Varying an antibody Fv against a Rhizobacter head-to-tail stopper

The target, a head-to-tail stopper from an unclassified Rhizobacter (possibly one domain of it): MLDNIFTRKLAVLYARVGRDAQFTPAGGDAQPVRVLLDEPGSTGLDGMQARAEPTIRMQSADAPNGVHRGDRFTVAGKTWAAREAGVPVLDGTELQVELKAVQT

The starting Fv: VH: QVQLQQPGAEVVKPGASVRLSCKASGYILADHLLNWVKQRPGQGLEWIGNILPLFNFINHNEKFKSKATLTADTSSSTAYMQLSSLTSDDSAVYYCARGDDDYYAFDYWGQGTTLTVSS VL: DVQMTQSPASLSVSVGETVTITCRASENVNGLVAWYQQKQGKSPQLLVYAASNLAAGVPSRFSGSGSGTQYSLKINSLQSEDFGSYYCQHLYNGDFTFGSGTKLEIK

This is the structural model for those sequences.
Amino acid sequence: MLDNIFTRKLAVLYARVGRDAQFTPAGGDAQPVRVLLDEPGSTGLDGMQARAEPTIRMQSADAPNGVHRGDRFTVAGKTWAAREAGVPVLDGTELQVELKAVQT
Amino acid sequence: QVQLQQPGAEVVKPGASVRLSCKASGYILADHLLNWVKQRPGQGLEWIGNILPLFNFINHNEKFKSKATLTADTSSSTAYMQLSSLTSDDSAVYYCARGDDDYYAFDYWGQGTTLTVSS
Amino acid sequence: DVQMTQSPASLSVSVGETVTITCRASENVNGLVAWYQQKQGKSPQLLVYAASNLAAGVPSRFSGSGSGTQYSLKINSLQSEDFGSYYCQHLYNGDFTFGSGTKLEIK
Repeated sequence: MLDNIFTRKLAVLYARVGRDAQFTPAGGDAQPVRVLLDEPGSTGLDGMQARAEPTIRMQSADAPNGVHRGDRFTVAGKTWAAREAGVPVLDGTELQVELKAVQT
Repeated sequence: QVQLQQPGAEVVKPGASVRLSCKASGYILADHLLNWVKQRPGQGLEWIGNILPLFNFINHNEKFKSKATLTADTSSSTAYMQLSSLTSDDSAVYYCARGDDDYYAFDYWGQGTTLTVSS
Repeated sequence: DVQMTQSPASLSVSVGETVTITCRASENVNGLVAWYQQKQGKSPQLLVYAASNLAAGVPSRFSGSGSGTQYSLKINSLQSEDFGSYYCQHLYNGDFTFGSGTKLEIK
């Protein structure tokens, strides 16, 4: 019961608050996905760490072969690369991907 | 009875930072988007961003992502917004507002905190 | 970035008149539009969600309509308590942008 409610709330979050993106695996074709663009707040006066780079979360089913370092995401008009392989979160229902700016 | 309680006013100096609070009651803070909205005197509403603690989700209007830092303490049912490097342009009323269960609207609003940035 | 163009910016009308306020989105927002009323010195209050659904406690003289890029709020038989500012908002694609607002004043 709680898992169904949790899954439904997560699906609604992606549908309403998620962003349209393009996911381009290295050597593969761009494909549309919905992502949650998660930018933890910039640190200010009490920051102990460098500012967090943006992350995305996506449903694992949208990347059945996973996300690998260097795979590309275009979201909110910007293109990013995966900094590292996608990390399973929420019992493997999602992948969390740290992003970095694409360098030329 | 869903309620969002905010302090009425804050006065701060330019260049400082301030942390605004929004205490939720009558629902579980972690379960809903908690939004922040700016309104300058005589101006319209401007969405700043939101947080959904249940999924560790934070989303900003691009305009505000380096100005505002959103956090929540679910044990105290309190959301926070820290505003950094304050200028006179940051003088405004700041509302917190709850997203409904289906994320169609902001169904409950706090009374707003009036922030004055003054030397 | 989806822009919301709200019109008119202000409107002077008499009690008992019918008012229509419009919002145009720069792209299709799939009916994900809300309307709010803000009285002087108060926080906004939800009137309409998902383009056409009245929030609880909102009088039936208010109605919302629209689809795609065009949305409207209509107030039939305006009452004295209806004067104030009105805002549309889209809640599409993670970008929760408000329209610029409409100030509704007594003629």

The site centers on a helical stretch of the target that includes F6, K9, L10, V12, L13, R16 and V17, with strand residues R34, L36 and R57 also taking part. Antibody residues carry a VH or VL label and are numbered sequentially along each chain. All structures and outcomes here are computed predictions, not measurements, and only experiments could confirm them. Each round is compared with the current lead, initially the starting Fv.

Round 1. VL N93→D ranks about level with the current lead and is not kept. This CDR-L3 residue trades hydrogen bonds to target R34 and the D20 backbone for a salt bridge with R34, while still resting against R19. The gain and loss may cancel.

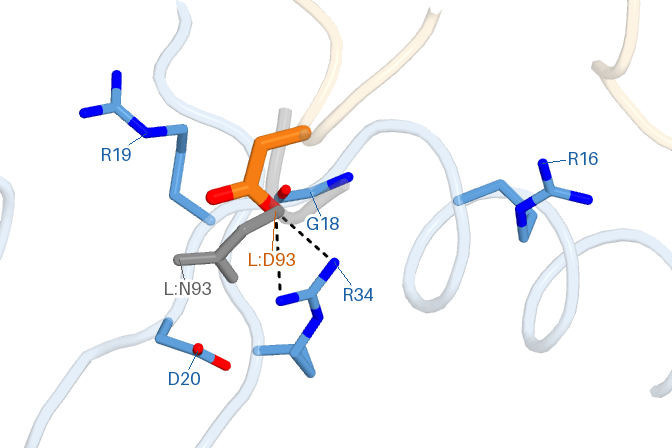
VL N93→D near target R19, D20 and R34, with the old side chain gray, the new one orange and target residues blue. Throughout, dashed lines are the polar contacts of just the one model drawn; the text counts only contacts that most of the models share.

Round 2. VL L32→I leaves predicted binding essentially unchanged, so the lead stands. In CDR-L1, both isomers lie against target R16, which suggests that the branching of this side chain matters little.

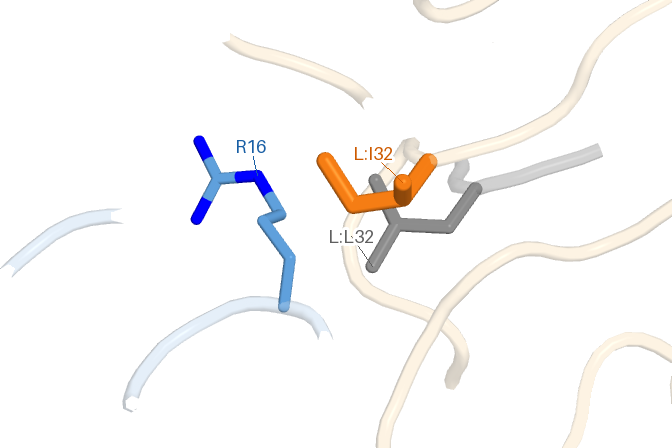
VL L32→I beside target R16.

Round 3. VH D102→W is predicted to bind more weakly and is dropped. The CDR-H3 aspartate has a backbone hydrogen bond to target R16, but the tryptophan variant cannot be placed reliably. Bulk, or lost negative charge near an arginine, could be responsible.

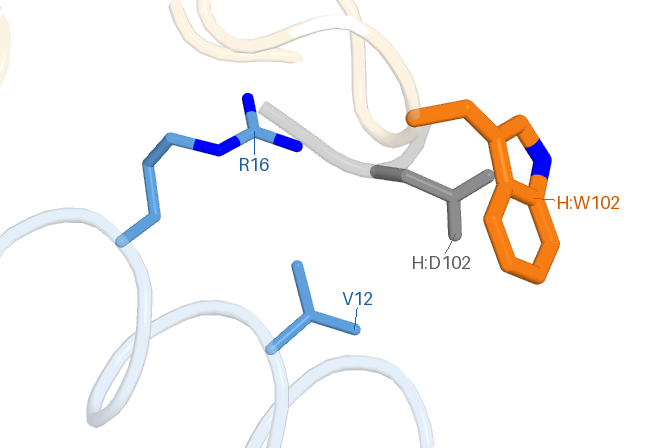
VH D102→W with target V12 and R16.

Round 4. VL L32→R makes no clear difference to the ranking and is set aside. Arginine keeps leucine's contact with target R16 and adds a hydrogen bond to its backbone. Nearby, VH D102 gains a salt bridge to R16 while VH Y104 loses its hydrogen bond there, apparently an even exchange.

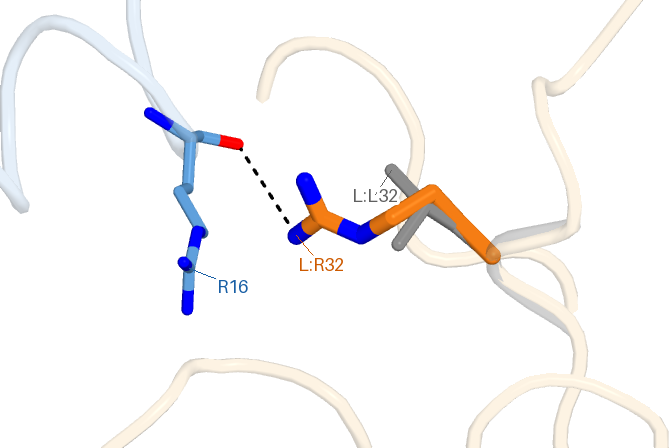
VL L32→R beside target R16, with the old binder laid onto the new pose.

Round 5. VH N56→G ranks lower and is discarded. This CDR-H2 asparagine only grazes target D38 and R57, and the variant has no dependable modelled pose. The contacts do not explain the drop, though glycine may loosen the loop.

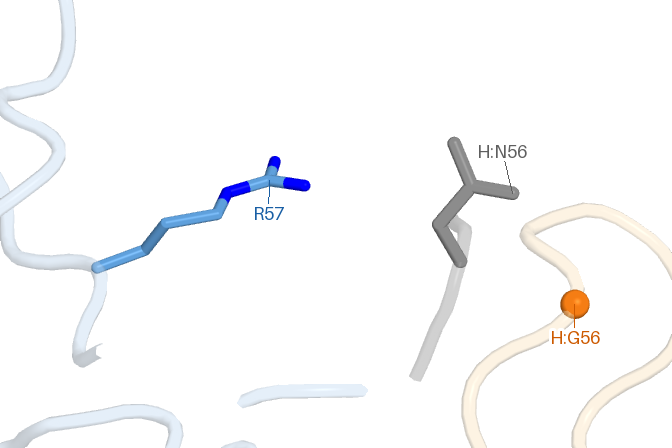
VH N56→G near target R57.

Round 6. VL G94→E is predicted to bind about as tightly as the lead, which stays. Where glycine skims the target, glutamate forms a salt bridge with R19 and a backbone hydrogen bond with V17. The pose shifts, however, and neighboring VL N93 loses its bond to target D20. An added charge pair need not bring a net gain.

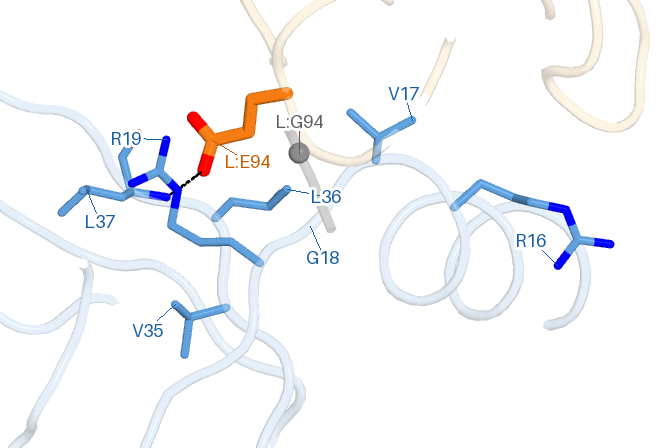
VL G94→E with target R16, V17, G18 and R19.

Round 7. VH F55→V holds roughly the same rank and is not adopted. The CDR-H2 phenylalanine nestles among target F6, K9, L10 and L13. Valine keeps F6, L10 and the backbone hydrogen bond to target R57, and picks up L90. VH D31 and D101 now engage target K9, perhaps offsetting the smaller side chain.

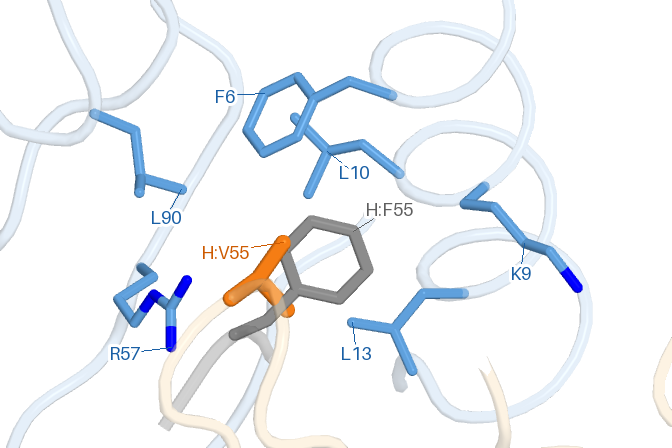
VH F55→V among target F6, K9, L10, L13, R57 and L90.

Round 8. VH F57→S is predicted to destabilize the complex and is rejected. The CDR-H2 ring covers target L13, V17 and L36. No trustworthy pose emerges with serine, which is probably too small and polar to cover this hydrophobic patch.

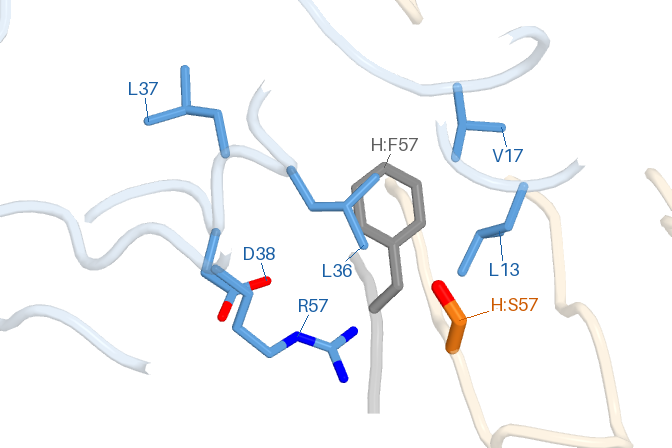
VH F57→S facing target L13, V17 and L36.

Round 9. VH F55→Y ranks far lower, leaving the lead in place. The variant's position on the target is uncertain, so its contacts cannot be read. Since valine is tolerated, a plausible problem is tyrosine's extra length and polar hydroxyl in the largely nonpolar space around target F6, L10 and L13.

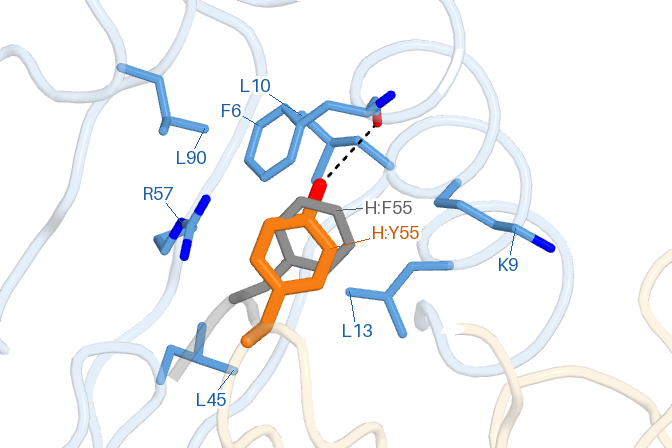
VH F55→Y among target F6, K9, L10 and L13.

Round 10. VH L52→Y is predicted to bind more tightly and becomes the current lead. Like leucine, this CDR-H2 tyrosine presses on target L13. Around it, VH L33 reaches target R16 and V17 and VH L54 reaches K9, while VH Y103 leaves V12 and L13. The larger ring may help by reseating its neighbors on the helix.

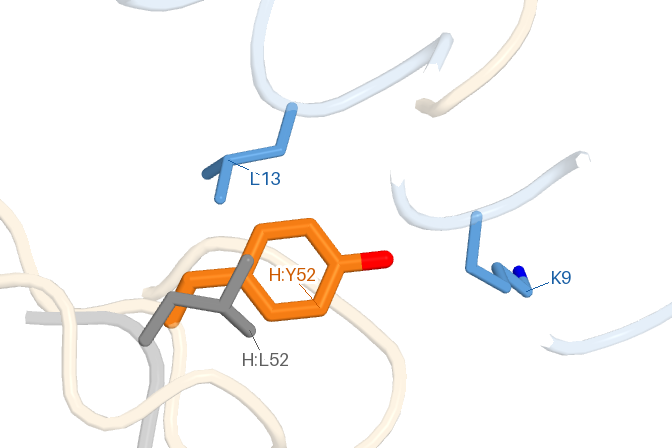
VH L52→Y next to target K9 and L13.

Round 11. VH F55→Y, now alongside VH Y52, ranks lower than the new lead and is dropped. This time a pose is available: tyrosine keeps target L10 and L13, meets R57 and L90, and hydrogen-bonds to E94, but leaves F6 and K9. Both phenylalanine and valine touch F6, so satisfying the hydroxyl may come at the cost of useful packing.

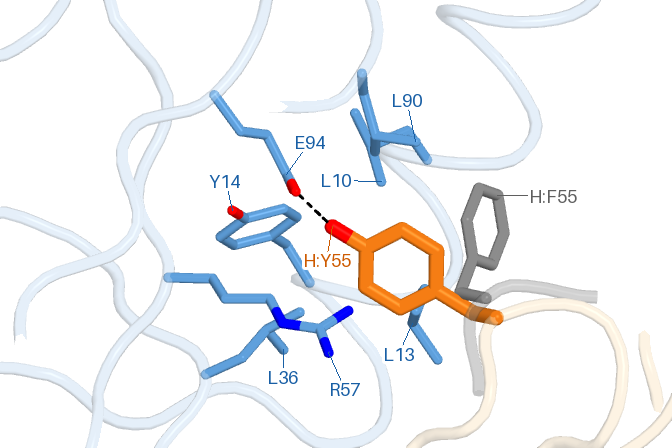
VH F55→Y with target L10, L13, R57, L90 and E94.

Round 12. VH P53→L is predicted to stabilize the complex and is carried forward. Neither residue makes lasting contact with the target, so the effect is probably indirect, through relaxing proline's constraint on CDR-H2. The pose shifts: VH D102 gains a salt bridge with target R8, and it and VH Y103 engage R16. The contacts that VH L33 and L54 gained in round 10 disappear.

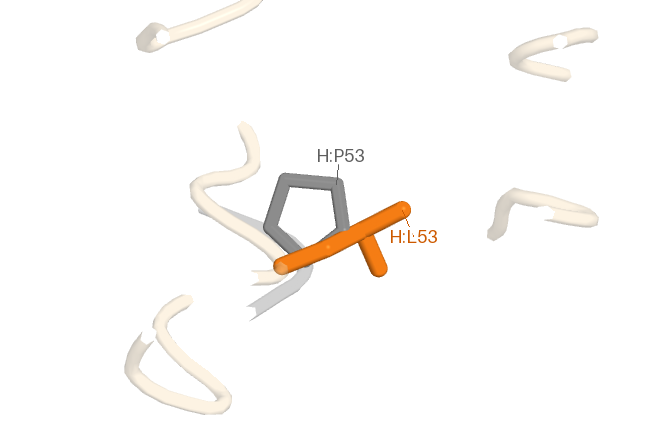
VH P53→L, with the old binder laid onto the new pose and no target residue close enough to draw.

Round 13. VH D101→L is predicted to bind much more weakly and is rejected. In the current lead, this CDR-H3 aspartate forms a salt bridge with target K9. Leucine touches V12 instead, while VH D31 loses its bond to K9 and VH D102 and Y103 lose contacts with R16. The charge pair seems to help hold the surrounding interface together.

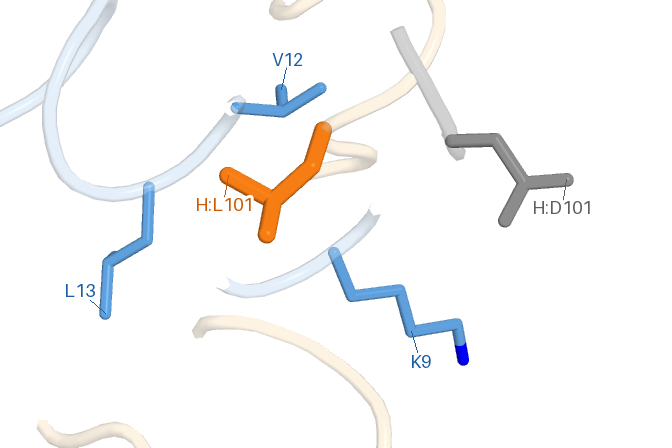
VH D101→L near target K9, V12 and L13.

Round 14. VL L32→E is neutral in the ranking and is not retained. A salt bridge to target R16 replaces leucine's packing. With nonpolar, positive and negative side chains all faring alike, this position appears permissive.

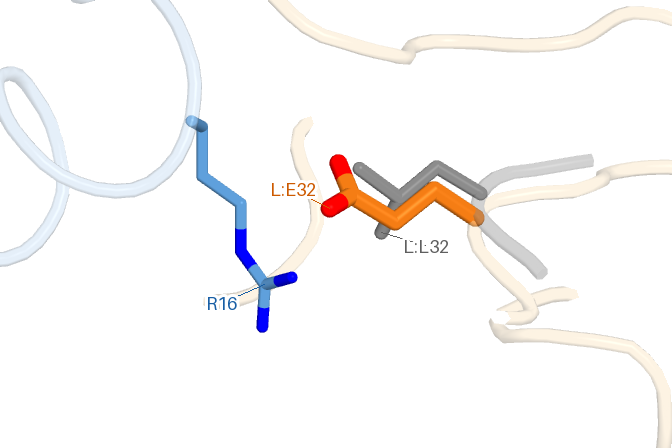
VL L32→E beside target R16.

Round 15. VH D31→Q has little predicted effect on binding, and the lead is unchanged. This CDR-H1 position hydrogen-bonds to target K9 through its backbone, which glutamine does equally well, so the side-chain charge looks dispensable.

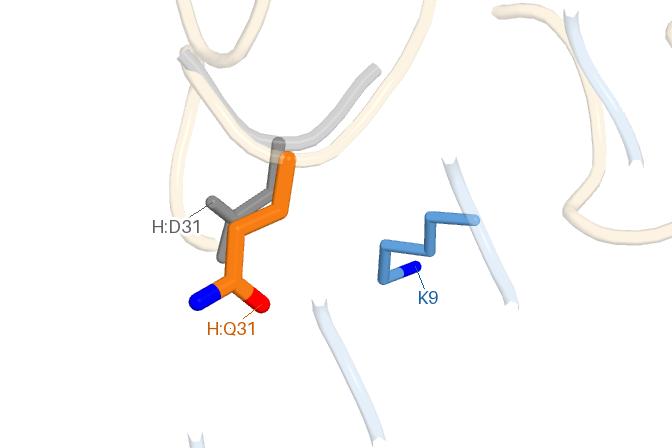
VH D31→Q beside target K9.

Round 16. VH F57→Y ranks higher and takes over as the lead. Tyrosine stays on target V17 and L36 but gives up L13, and VL F96 comes into contact with V17. No hydrogen bond appears for the hydroxyl, so the benefit may lie in adjusted packing around V17.

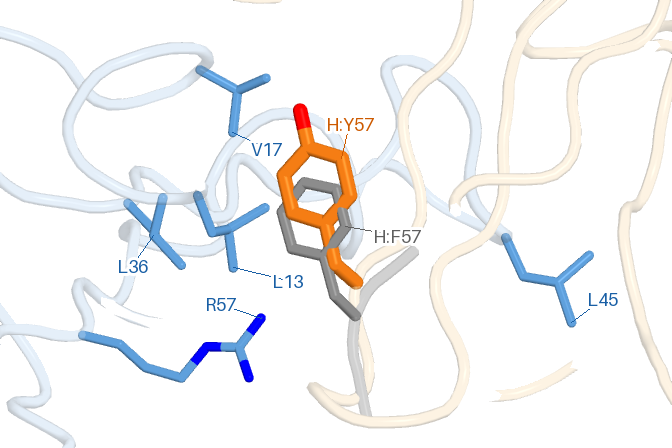
VH F57→Y with target L13, V17 and L36.

Round 17. VH Y104→L is predicted to destabilize the complex and is not kept. In the current lead, this CDR-H3 tyrosine spans target V12, L13, R16 and V17 and hydrogen-bonds to the L13 backbone. Leucine retains only R16, presumably because it lacks both the broad ring and the hydroxyl.

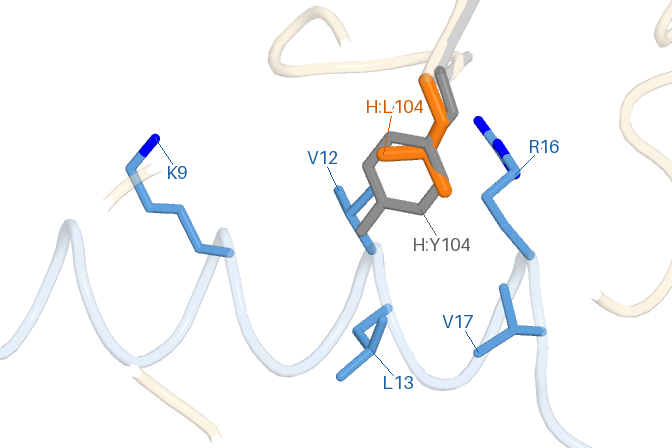
VH Y104→L against target V12, L13, R16 and V17.

Round 18. VH Y57→L is predicted to bind more weakly, so tyrosine stays. Leucine touches target L13 but misses V17 and L36, and VL F96 also loses V17. Together with the serine result, this suggests that the position needs an aromatic ring's reach, beyond hydrophobicity alone.

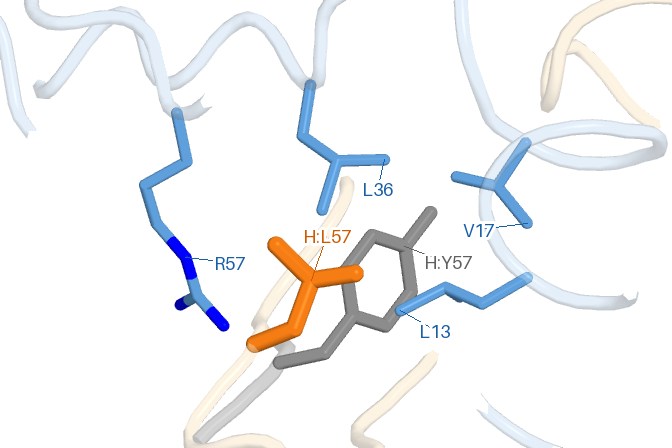
VH Y57→L with target L13, V17 and L36.

The best design overall carries VH L52→Y + P53→L + F57→Y, all in CDR-H2. It ranks far higher than the starting Fv, with moderate confidence in its predicted interface.

Its sequence: VH: QVQLQQPGAEVVKPGASVRLSCKASGYILADHLLNWVKQRPGQGLEWIGNIYLLFNYINHNEKFKSKATLTADTSSSTAYMQLSSLTSDDSAVYYCARGDDDYYAFDYWGQGTTLTVSS VL: DVQMTQSPASLSVSVGETVTITCRASENVNGLVAWYQQKQGKSPQLLVYAASNLAAGVPSRFSGSGSGTQYSLKINSLQSEDFGSYYCQHLYNGDFTFGSGTKLEIK

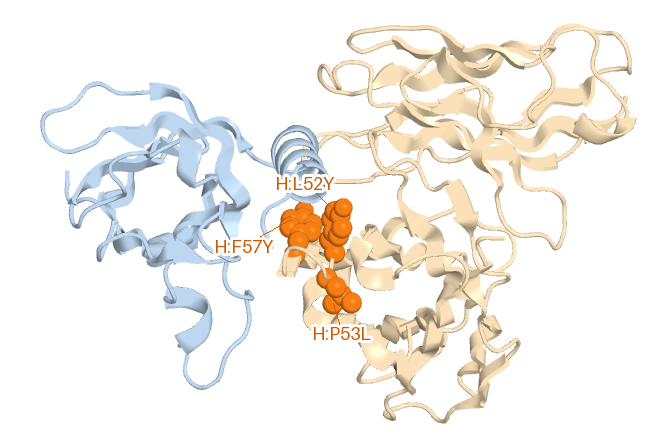
The final complex, with the target pale blue, the binder pale orange and side chains that differ from the start shown as orange spheres.

For this target, the predictions favor aromatic coverage of the helix and the adjoining strand: tyrosine at VH 52 on target L13, at VH 57 on V17 and L36, and at VH 104 across V12, L13, R16 and V17. VH 55 suits a nonpolar side chain, phenylalanine or valine, against target F6 and L10. Aspartates at VH 101 and 102 complement target K9 and R8. Within CDR-H2, leucine is preferred to proline at VH 53, probably for loop shape.

The predictions argue against tyrosine at VH 55, glycine at VH 56, serine or leucine at VH 57, leucine at VH 104, and the hydrophobic replacements tried at VH 101 and 102. VH 31 and VL 32, 93 and 94 tolerate the substitutions tested, but even new salt bridges from those VL positions bring no clear predicted gain.